# A minibinder interface on a Dyella polyketide cyclase

The target was a polyketide cyclase from Dyella. Its site combined several loops, short stretches of strand and one face of a helix. All structures and outcomes here were model predictions, and experiments might show different effects on binding.

Target sequence: MLSVSEAAELNVPADVVWKTLGDFGAADRYLDVVERCELRHHGSSVERLLHLRGGGLVHERLVQDCPHDRALRYTIVDSPLPVADYVSTLRVDALDGERCRVSWSATFDPDGAAEEQARDAVAAIYRMGFDGLRRLHAT

Starting 65-residue binder: MIDEIIRSFARAIGVPPEEFVKYFRRKMKTLEEIAAAIRFLSVIFGVPGEENIKAVEEEIERRRR

Predicted structure:
Amino acid sequence: MLSVSEAAELNVPADVVWKTLGDFGAADRYLDVVERCELRHHGSSVERLLHLRGGGLVHERLVQDCPHDRALRYTIVDSPLPVADYVSTLRVDALDGERCRVSWSATFDPDGAAEEQARDAVAAIYRMGFDGLRRLHAT
Amino acid sequence: MIDEIIRSFARAIGVPPEEFVKYFRRKMKTLEEIAAAIRFLSVIFGVPGEENIKAVEEEIERRRR
Repeated sequence: MLSVSEAAELNVPADVVWKTLGDFGAADRYLDVVERCELRHHGSSVERLLHLRGGGLVHERLVQDCPHDRALRYTIVDSPLPVADYVSTLRVDALDGERCRVSWSATFDPDGAAEEQARDAVAAIYRMGFDGLRRLHAT
Repeated sequence: MIDEIIRSFARAIGVPPEEFVKYFRRKMKTLEEIAAAIRFLSVIFGVPGEENIKAVEEEIERRRR
């Protein structure tokens, strides 16, 4: 079982960033590889389809939503990422009234790649997300 | 032919080619899915994949004619 943990500080209040990150259907706003994010309800289950630029899909399922704590946990149902048994947590912590820390972490196994490439792929996505959040909330 | 395109991309990103081919064949059922996966992973790994994508896209177009 591998793990990745990435964090970034943003000069944006935590509640402002959480309005974007806490919206499970808004991933296209901060992940450049995502052309469109489609929210789906399947029974009591909340899922999202990330329609990738150039085609293809990432299918993910929300497993825990803790908006009071500005945190959520999700899994990958299907994706081209070389990982299996992926569980991820997004979290936003206030540093003060004007700044926050975004934390994005996961546990997974490698699938179709060696351990280092699987970790690097996940870390790269998280850094892409941080860069997208900075651009989205630039002031 | 498709397997060699996938092997070439695997070498470019540093992944063992034969394991990667098996992974792609299990996960992607169409040439369109293969091209999309290469495009996505080329961005994620920060490696140019355009020659591999072009080769898959040319095969897609050939089959549509």

The binder's second helix lay against the target loops around Pro80 and Asp111. Its third helix reached from target Gly54 and Gly55, across Val33 and Leu52, to the target helix bearing Gln117, Ala121 and Ile125. Each variant was made from the working design, the best so far, and its mutations were dropped unless described as kept.

## The third helix and the binder's loops

The first variant, with phenylalanine in place of Met28 and histidine in place of Phe45, scored far below the starting design. Loop position 28 still met target Pro80, and binder Tyr23 gained target Pro82. However, His45 only grazed target Gln117 and Ala121, suggesting that the smaller, more polar ring covered that helix less well.

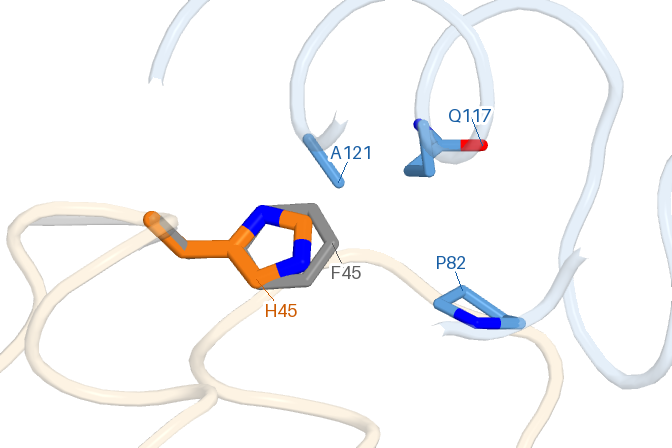
Histidine (orange) in place of Phe45 (gray), with target Pro82, Gln117 and Ala121 in blue. In every panel, a dashed line is a polar contact in that particular model; the discussion ignores those that don't recur across predictions.

Lysine in place of Phe40, with isoleucine in place of Leu41, was computed to be highly unfavorable. No reliable binding arrangement emerged. Leu41 had been peripheral, but Phe40 had rested on target Val33, Leu52, Pro80 and Leu81, a nonpolar patch where burying a charge would probably be costly.

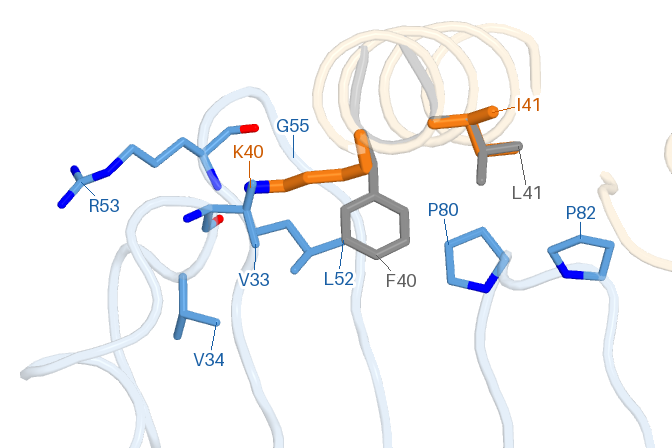
Lys40 and Ile41 overlaid on the earlier pose, near target Val33, Leu52 and Pro80.

A variant with aspartate in place of Gly14, valine in place of Met28, arginine in place of Lys29 and serine in place of Glu33 was far inferior by the score. Asp14 kept the backbone hydrogen bond to target Gln117, while positions 29 and 33 stayed off the interface. Val28 lost target Pro80, though binder Tyr23 gained Pro82. The lost packing or the removal of a flexible loop glycine may have mattered.

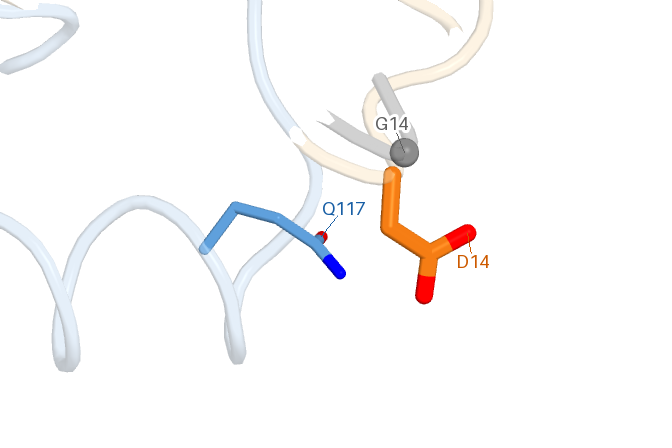
Aspartate in place of Gly14, beside target Gln117.

Glutamine in place of Gly14, histidine in place of Ala36, glutamate in place of Arg39 and tryptophan in place of Ile44 made binding much less likely, by the model. The binder could not be placed with confidence. Positions 36 and 39 had adjoined target Gly55 and Gly54, and Ile44 had met target Ala121 and Ile125, where tryptophan was possibly too bulky.

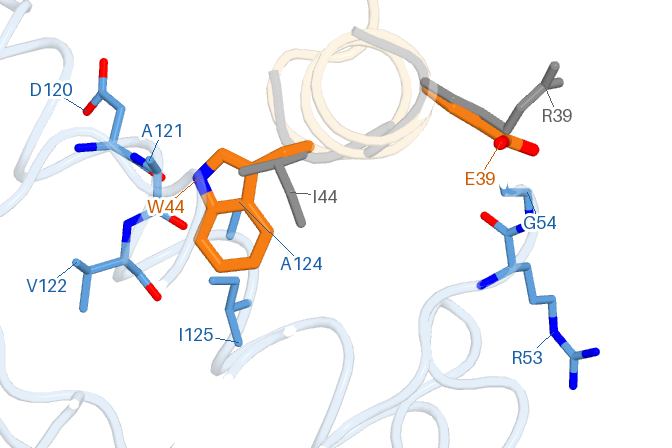
Trp44 and Glu39 overlaid on the earlier pose, near target Gly54, Ala121 and Ile125.

The next variant carried leucine in place of Arg26, tryptophan in place of Phe40, lysine in place of Leu41 and tyrosine in place of Ile44, and scored far below the working design. Its pose was uncertain. It removed the arginine that had paired with target Asp111 and enlarged two side chains facing nonpolar surface, so several causes were plausible.

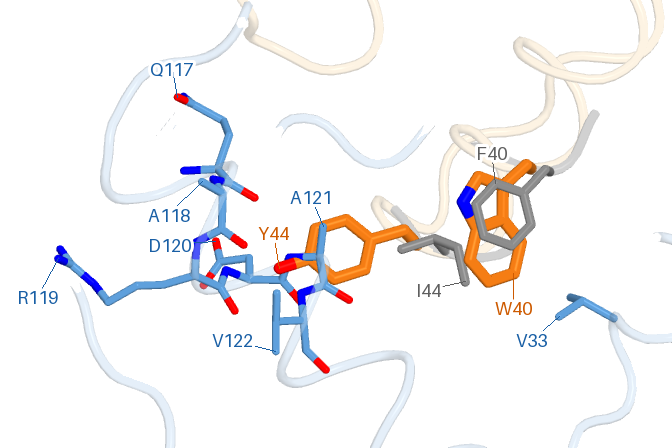
Trp40 and Tyr44 overlaid on the earlier pose, near target Val33, Gln117 and Ala121.

## The second helix at the target's Pro80 and Asp111 loops

Leucine in place of Ile13 and tryptophan in place of Tyr23 scored about level with the working design. Position 13, in the first helix, still only brushed target Gln117. Trp23 exchanged tyrosine's hydrogen bonds to the backbone of target Pro80 and Leu81 for packing along Pro80 to Pro82 and a hydrogen bond to Asp111, apparently an even trade.

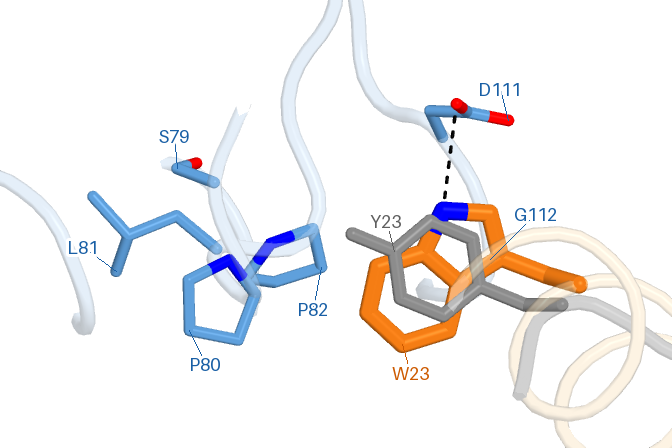
Tryptophan in place of Tyr23, among target Pro80, Leu81, Pro82 and Asp111.

Leucine in place of Phe20 and phenylalanine in place of Tyr23 scored above the working design, and both were kept. Position 20 remained in marginal contact with target Gly112. Lacking the hydroxyl, Phe23 lay against target Pro80, Leu81 and Pro82 while retaining Asp111 and Gly112. Binder Lys27 lost its hydrogen bond to target Ser79. Nonpolar packing may have outweighed the lost bonds, although neither mutation was tested alone.

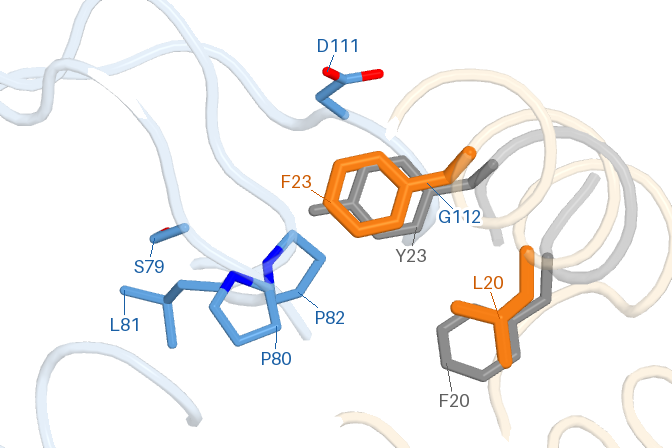
Phe23 and Leu20 in place of tyrosine and phenylalanine, near target Pro80, Pro82 and Gly112.

## The nonpolar center and its flanks

Leucine in place of Lys27, glutamate in place of Met28, valine in place of Ala36 and methionine in place of Phe40 were together computed to be strongly unfavorable. No dependable complex was predicted. The lysine that had formed a salt bridge with target Asp78 was gone, as was the central aromatic ring, and either loss could have contributed.

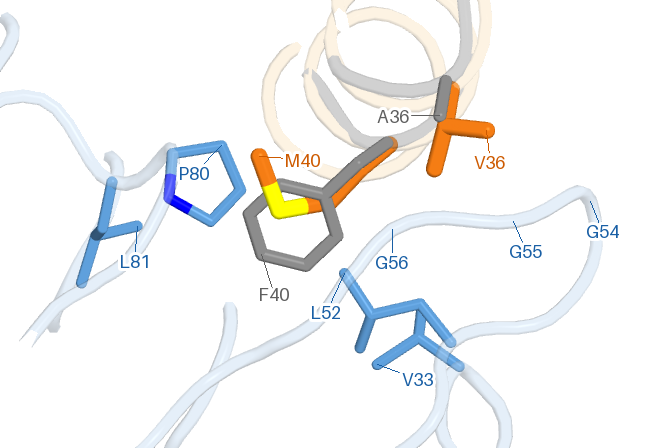
Met40 and Val36 overlaid on the earlier pose, near target Val33, Leu52 and Gly55.

With leucine in place of Phe40 and arginine in place of Phe45, the binder was much less likely to bind, by the model. Its placement was unresolved. Both third-helix rings had covered largely nonpolar surface, which a shorter side chain and a charged one probably suited less well.

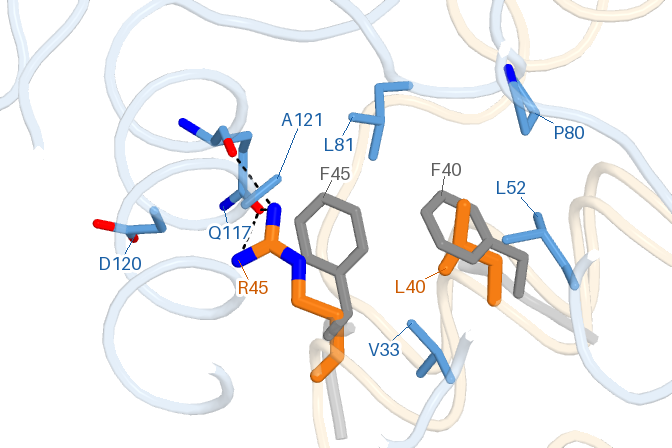
Leu40 and Arg45 in place of phenylalanines, with target Leu52, Pro80, Gln117 and Ala121.

Leucine in place of Glu19 and valine in place of Ile44 proved superior by the score and entered the working design. On the second helix, Leu19 reached target Ala113 as well as Gly112, a stretch with no charge for glutamate to pair with. Val44 kept target Ala121 and Ile125. Binder Phe40 gained target Ile125 and binder Lys27 regained its Ser79 bond, perhaps because the smaller valine allowed closer seating.

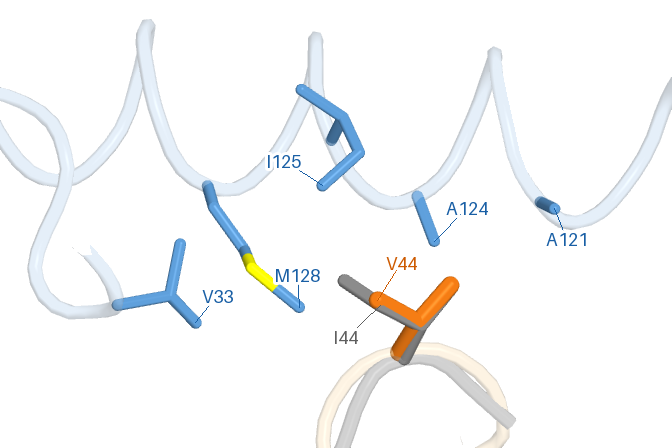
Valine in place of Ile44, facing target Ala121, Ala124 and Ile125.

Arginine in place of Val15, glutamate in place of Leu19, histidine in place of Lys27 and methionine in place of Val56 scored far below the new working design. The model found no convincing pose. Binder position 56 had been outside the interface, so likelier causes were the new charges near target Ala113 or the loss of the lysine opposite target Asp78.

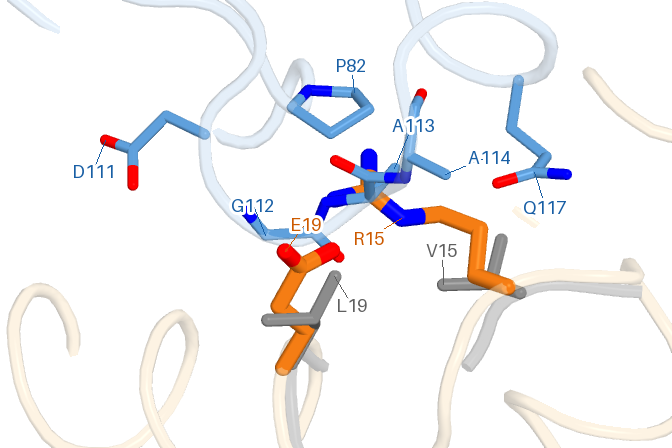
Arg15 and Glu19 overlaid on the earlier pose, near target Gly112, Ala113 and Gln117.

A variant combining glutamate in place of Leu19, tyrosine in place of both Leu20 and Phe23, and serine in place of Ala36 was far inferior by the score. Tyr23 recovered its backbone hydrogen bonds, Ser36 bonded to target Gly54, and binder Tyr20, Leu41 and Val43 gained packing. Yet Glu19 lost target Ala113, and binder Pro16 left target Ala114. Contact with that loop may have mattered more than the additions.

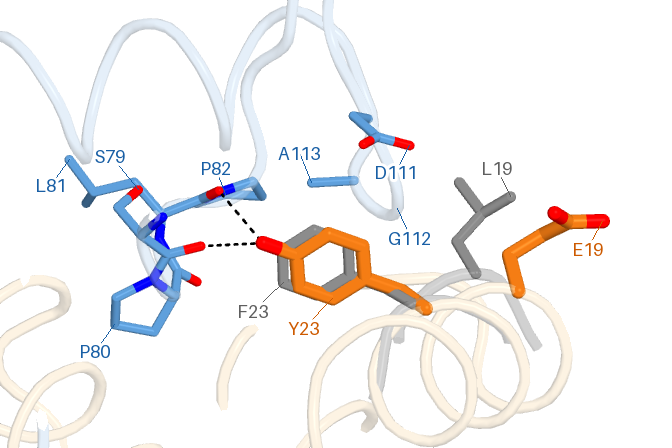
Tyr23 and Glu19 in place of phenylalanine and leucine, near target Pro80, Gly112 and Ala113.

Leucine in place of Phe40, with isoleucine in place of Leu41, was computed to be very unfavorable. Leu40 held most of the central patch but fell short of target Ile125, and position 41 stayed marginal. Binder Pro16 lost target Ala114, and binder Lys27 lost its Ser79 bond, hinting at a shift across the interface.

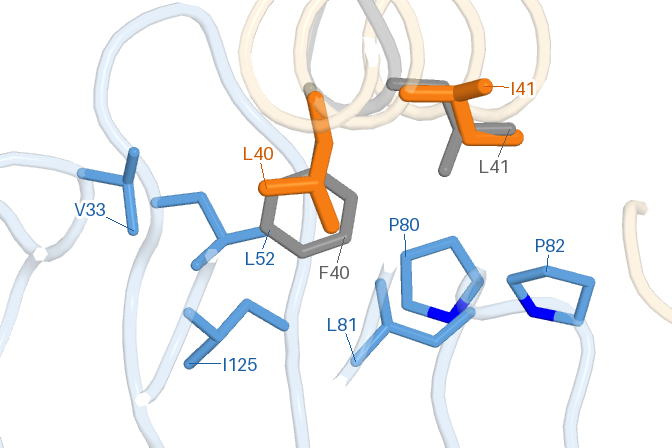
Leu40 and Ile41 in place of phenylalanine and leucine, with target Val33, Pro80 and Ile125.

Tyrosine in place of Leu20, histidine in place of Lys27, isoleucine in place of Val44 and leucine in place of Ile60 left the design much less likely to bind, by the model. His27 replaced the salt bridge with hydrogen bonds to target Asp78 and Asp111, Tyr20 met target Gly112, and position 60 made no lasting contact. Binder Pro16, Leu19 and Phe40 lost target Ala114, Ala113 and Ile125, respectively. That last loss fitted the idea that isoleucine held the helix farther out.

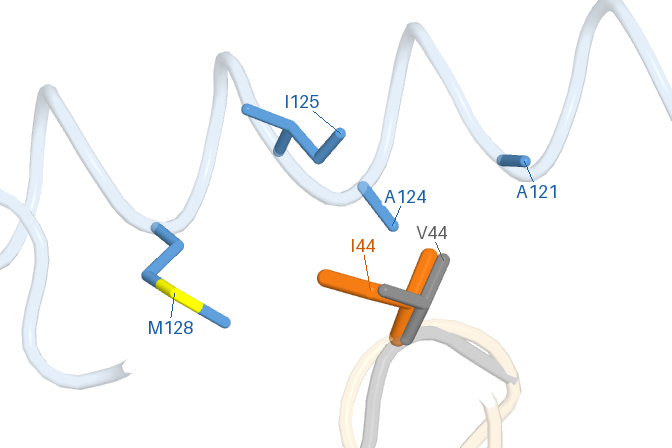
Isoleucine in place of Val44, beside target Ala121, Ile125 and Met128.

## From the target's glycine turn to its helix

Threonine in place of Gly14 and tyrosine in place of Ala36 were computed to be roughly neutral. The backbone bond to target Gln117 survived, so glycine was apparently not essential at position 14. Tyr36 spread from target Gly55 onto Gly54 and Gly56, but binder Phe40 lost target Ile125, possibly offsetting the gain.

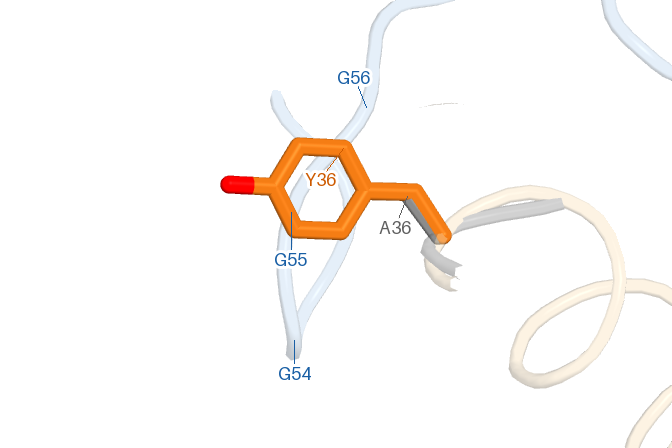
Tyrosine in place of Ala36, beside target Gly54, Gly55 and Gly56.

Tyrosine in place of Phe45, valine in place of Ile53, arginine in place of Lys54 and glutamine in place of Arg65 scored above the working design, and all four were kept. Tyr45 preserved the ring's contact with target Gln117 and Ala121 and added a hydrogen bond to the Gln117 backbone. That bond was a plausible contributor, though the other mutations, which made no persistent target contact, could have acted through the binder's fold.

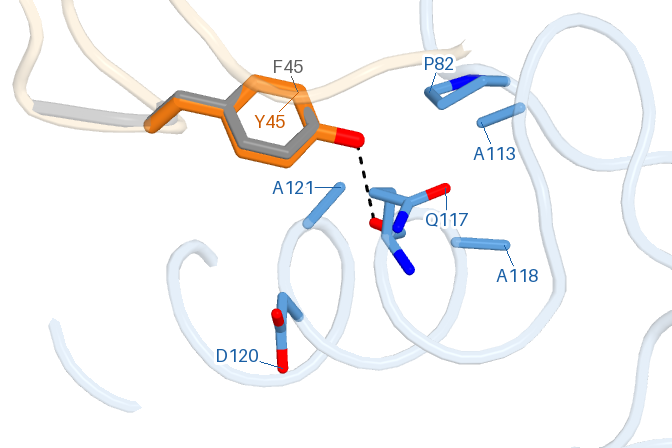
Tyrosine in place of Phe45, with target Gln117, Ala118 and Ala121.

Isoleucine in place of Ala37 and tryptophan in place of Phe40 were far inferior by the score. Ile37 made firmer contact with target Pro80, but Trp40 lost target Val33 and binder Phe23 lost target Leu81. The added bulk may have disturbed the fit of both helices.

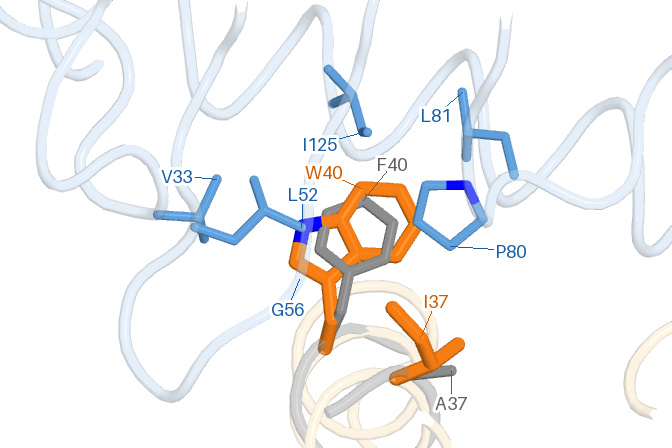
Trp40 and Ile37 in place of phenylalanine and alanine, near target Val33, Leu52 and Pro80.

Valine in place of both Leu19 and Phe23, glutamate in place of Arg26 and glutamine in place of Arg39 scored far below the working design. No trustworthy pose resulted. The valines offered the target loops less surface, and Glu26 would be expected to repel target Asp111. Binder Arg39 had also been hydrogen-bonded to the backbone of target Gly54.

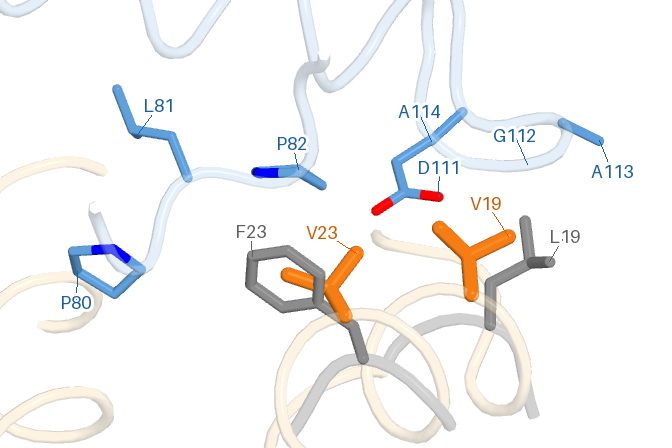
Val23 and Val19 overlaid on the earlier pose, near target Pro80, Asp111 and Ala113.

Methionine in place of Ala36 and phenylalanine in place of Val44 were computed to be highly unfavorable. The binder's position was again uncertain. Since position 36 had accommodated tyrosine, crowding by Phe44 against target Ala121 and Ile125 seemed the likelier cause.

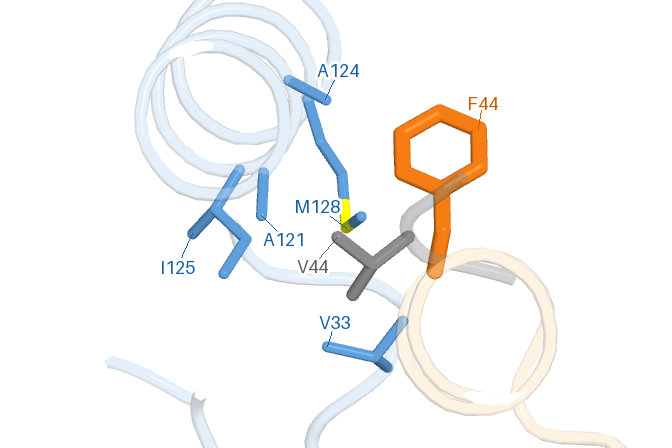
Phe44 overlaid on the earlier pose, near target Ala121, Ala124 and Ile125.

## The interface as a whole

The best design was the variant that introduced Tyr45, and it scored far above the start. It carried Leu19, Leu20, Phe23, Val44, Tyr45, Val53, Arg54 and Gln65.

Final sequence: MIDEIIRSFARAIGVPPELLVKFFRRKMKTLEEIAAAIRFLSVVYGVPGEENVRAVEEEIERRRQ

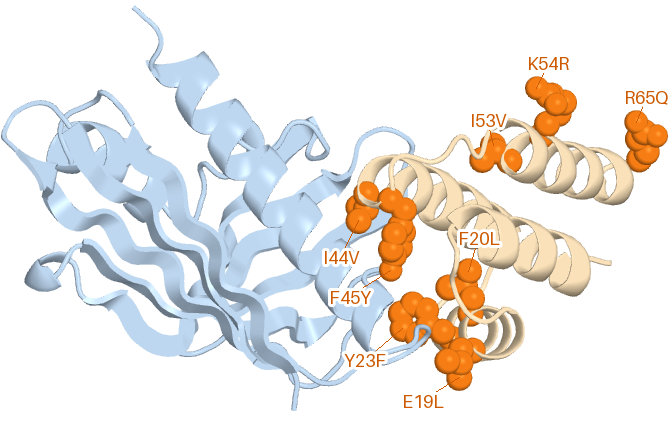
The final complex, with the target pale blue, the binder pale orange and the mutated side chains as orange spheres.

The predictions favored an interface built around two binder phenylalanines: Phe40 on the target's Val33, Leu52, Pro80, Leu81 and Ile125, and Phe23 between its Pro80 and Asp111 loops. Around these, they favored nonpolar Val15 and Leu19 beside target Ala113, a small branched Val44 against the target helix, and Tyr45 bonding to target Gln117. Positive charges at binder positions 26 and 27 paired with target Asp111 and Asp78. Binder positions 14 and 36 appeared more tolerant.

The predictions disfavored every variant that replaced Phe40, put an aromatic ring at position 44, removed either salt bridge, or placed histidine or arginine at position 45. Because mutations always came in groups, these preferences remained inferences. Overall, they favored side chains sized to the target's nonpolar surface, with hydrogen bonds added where the existing packing stayed intact.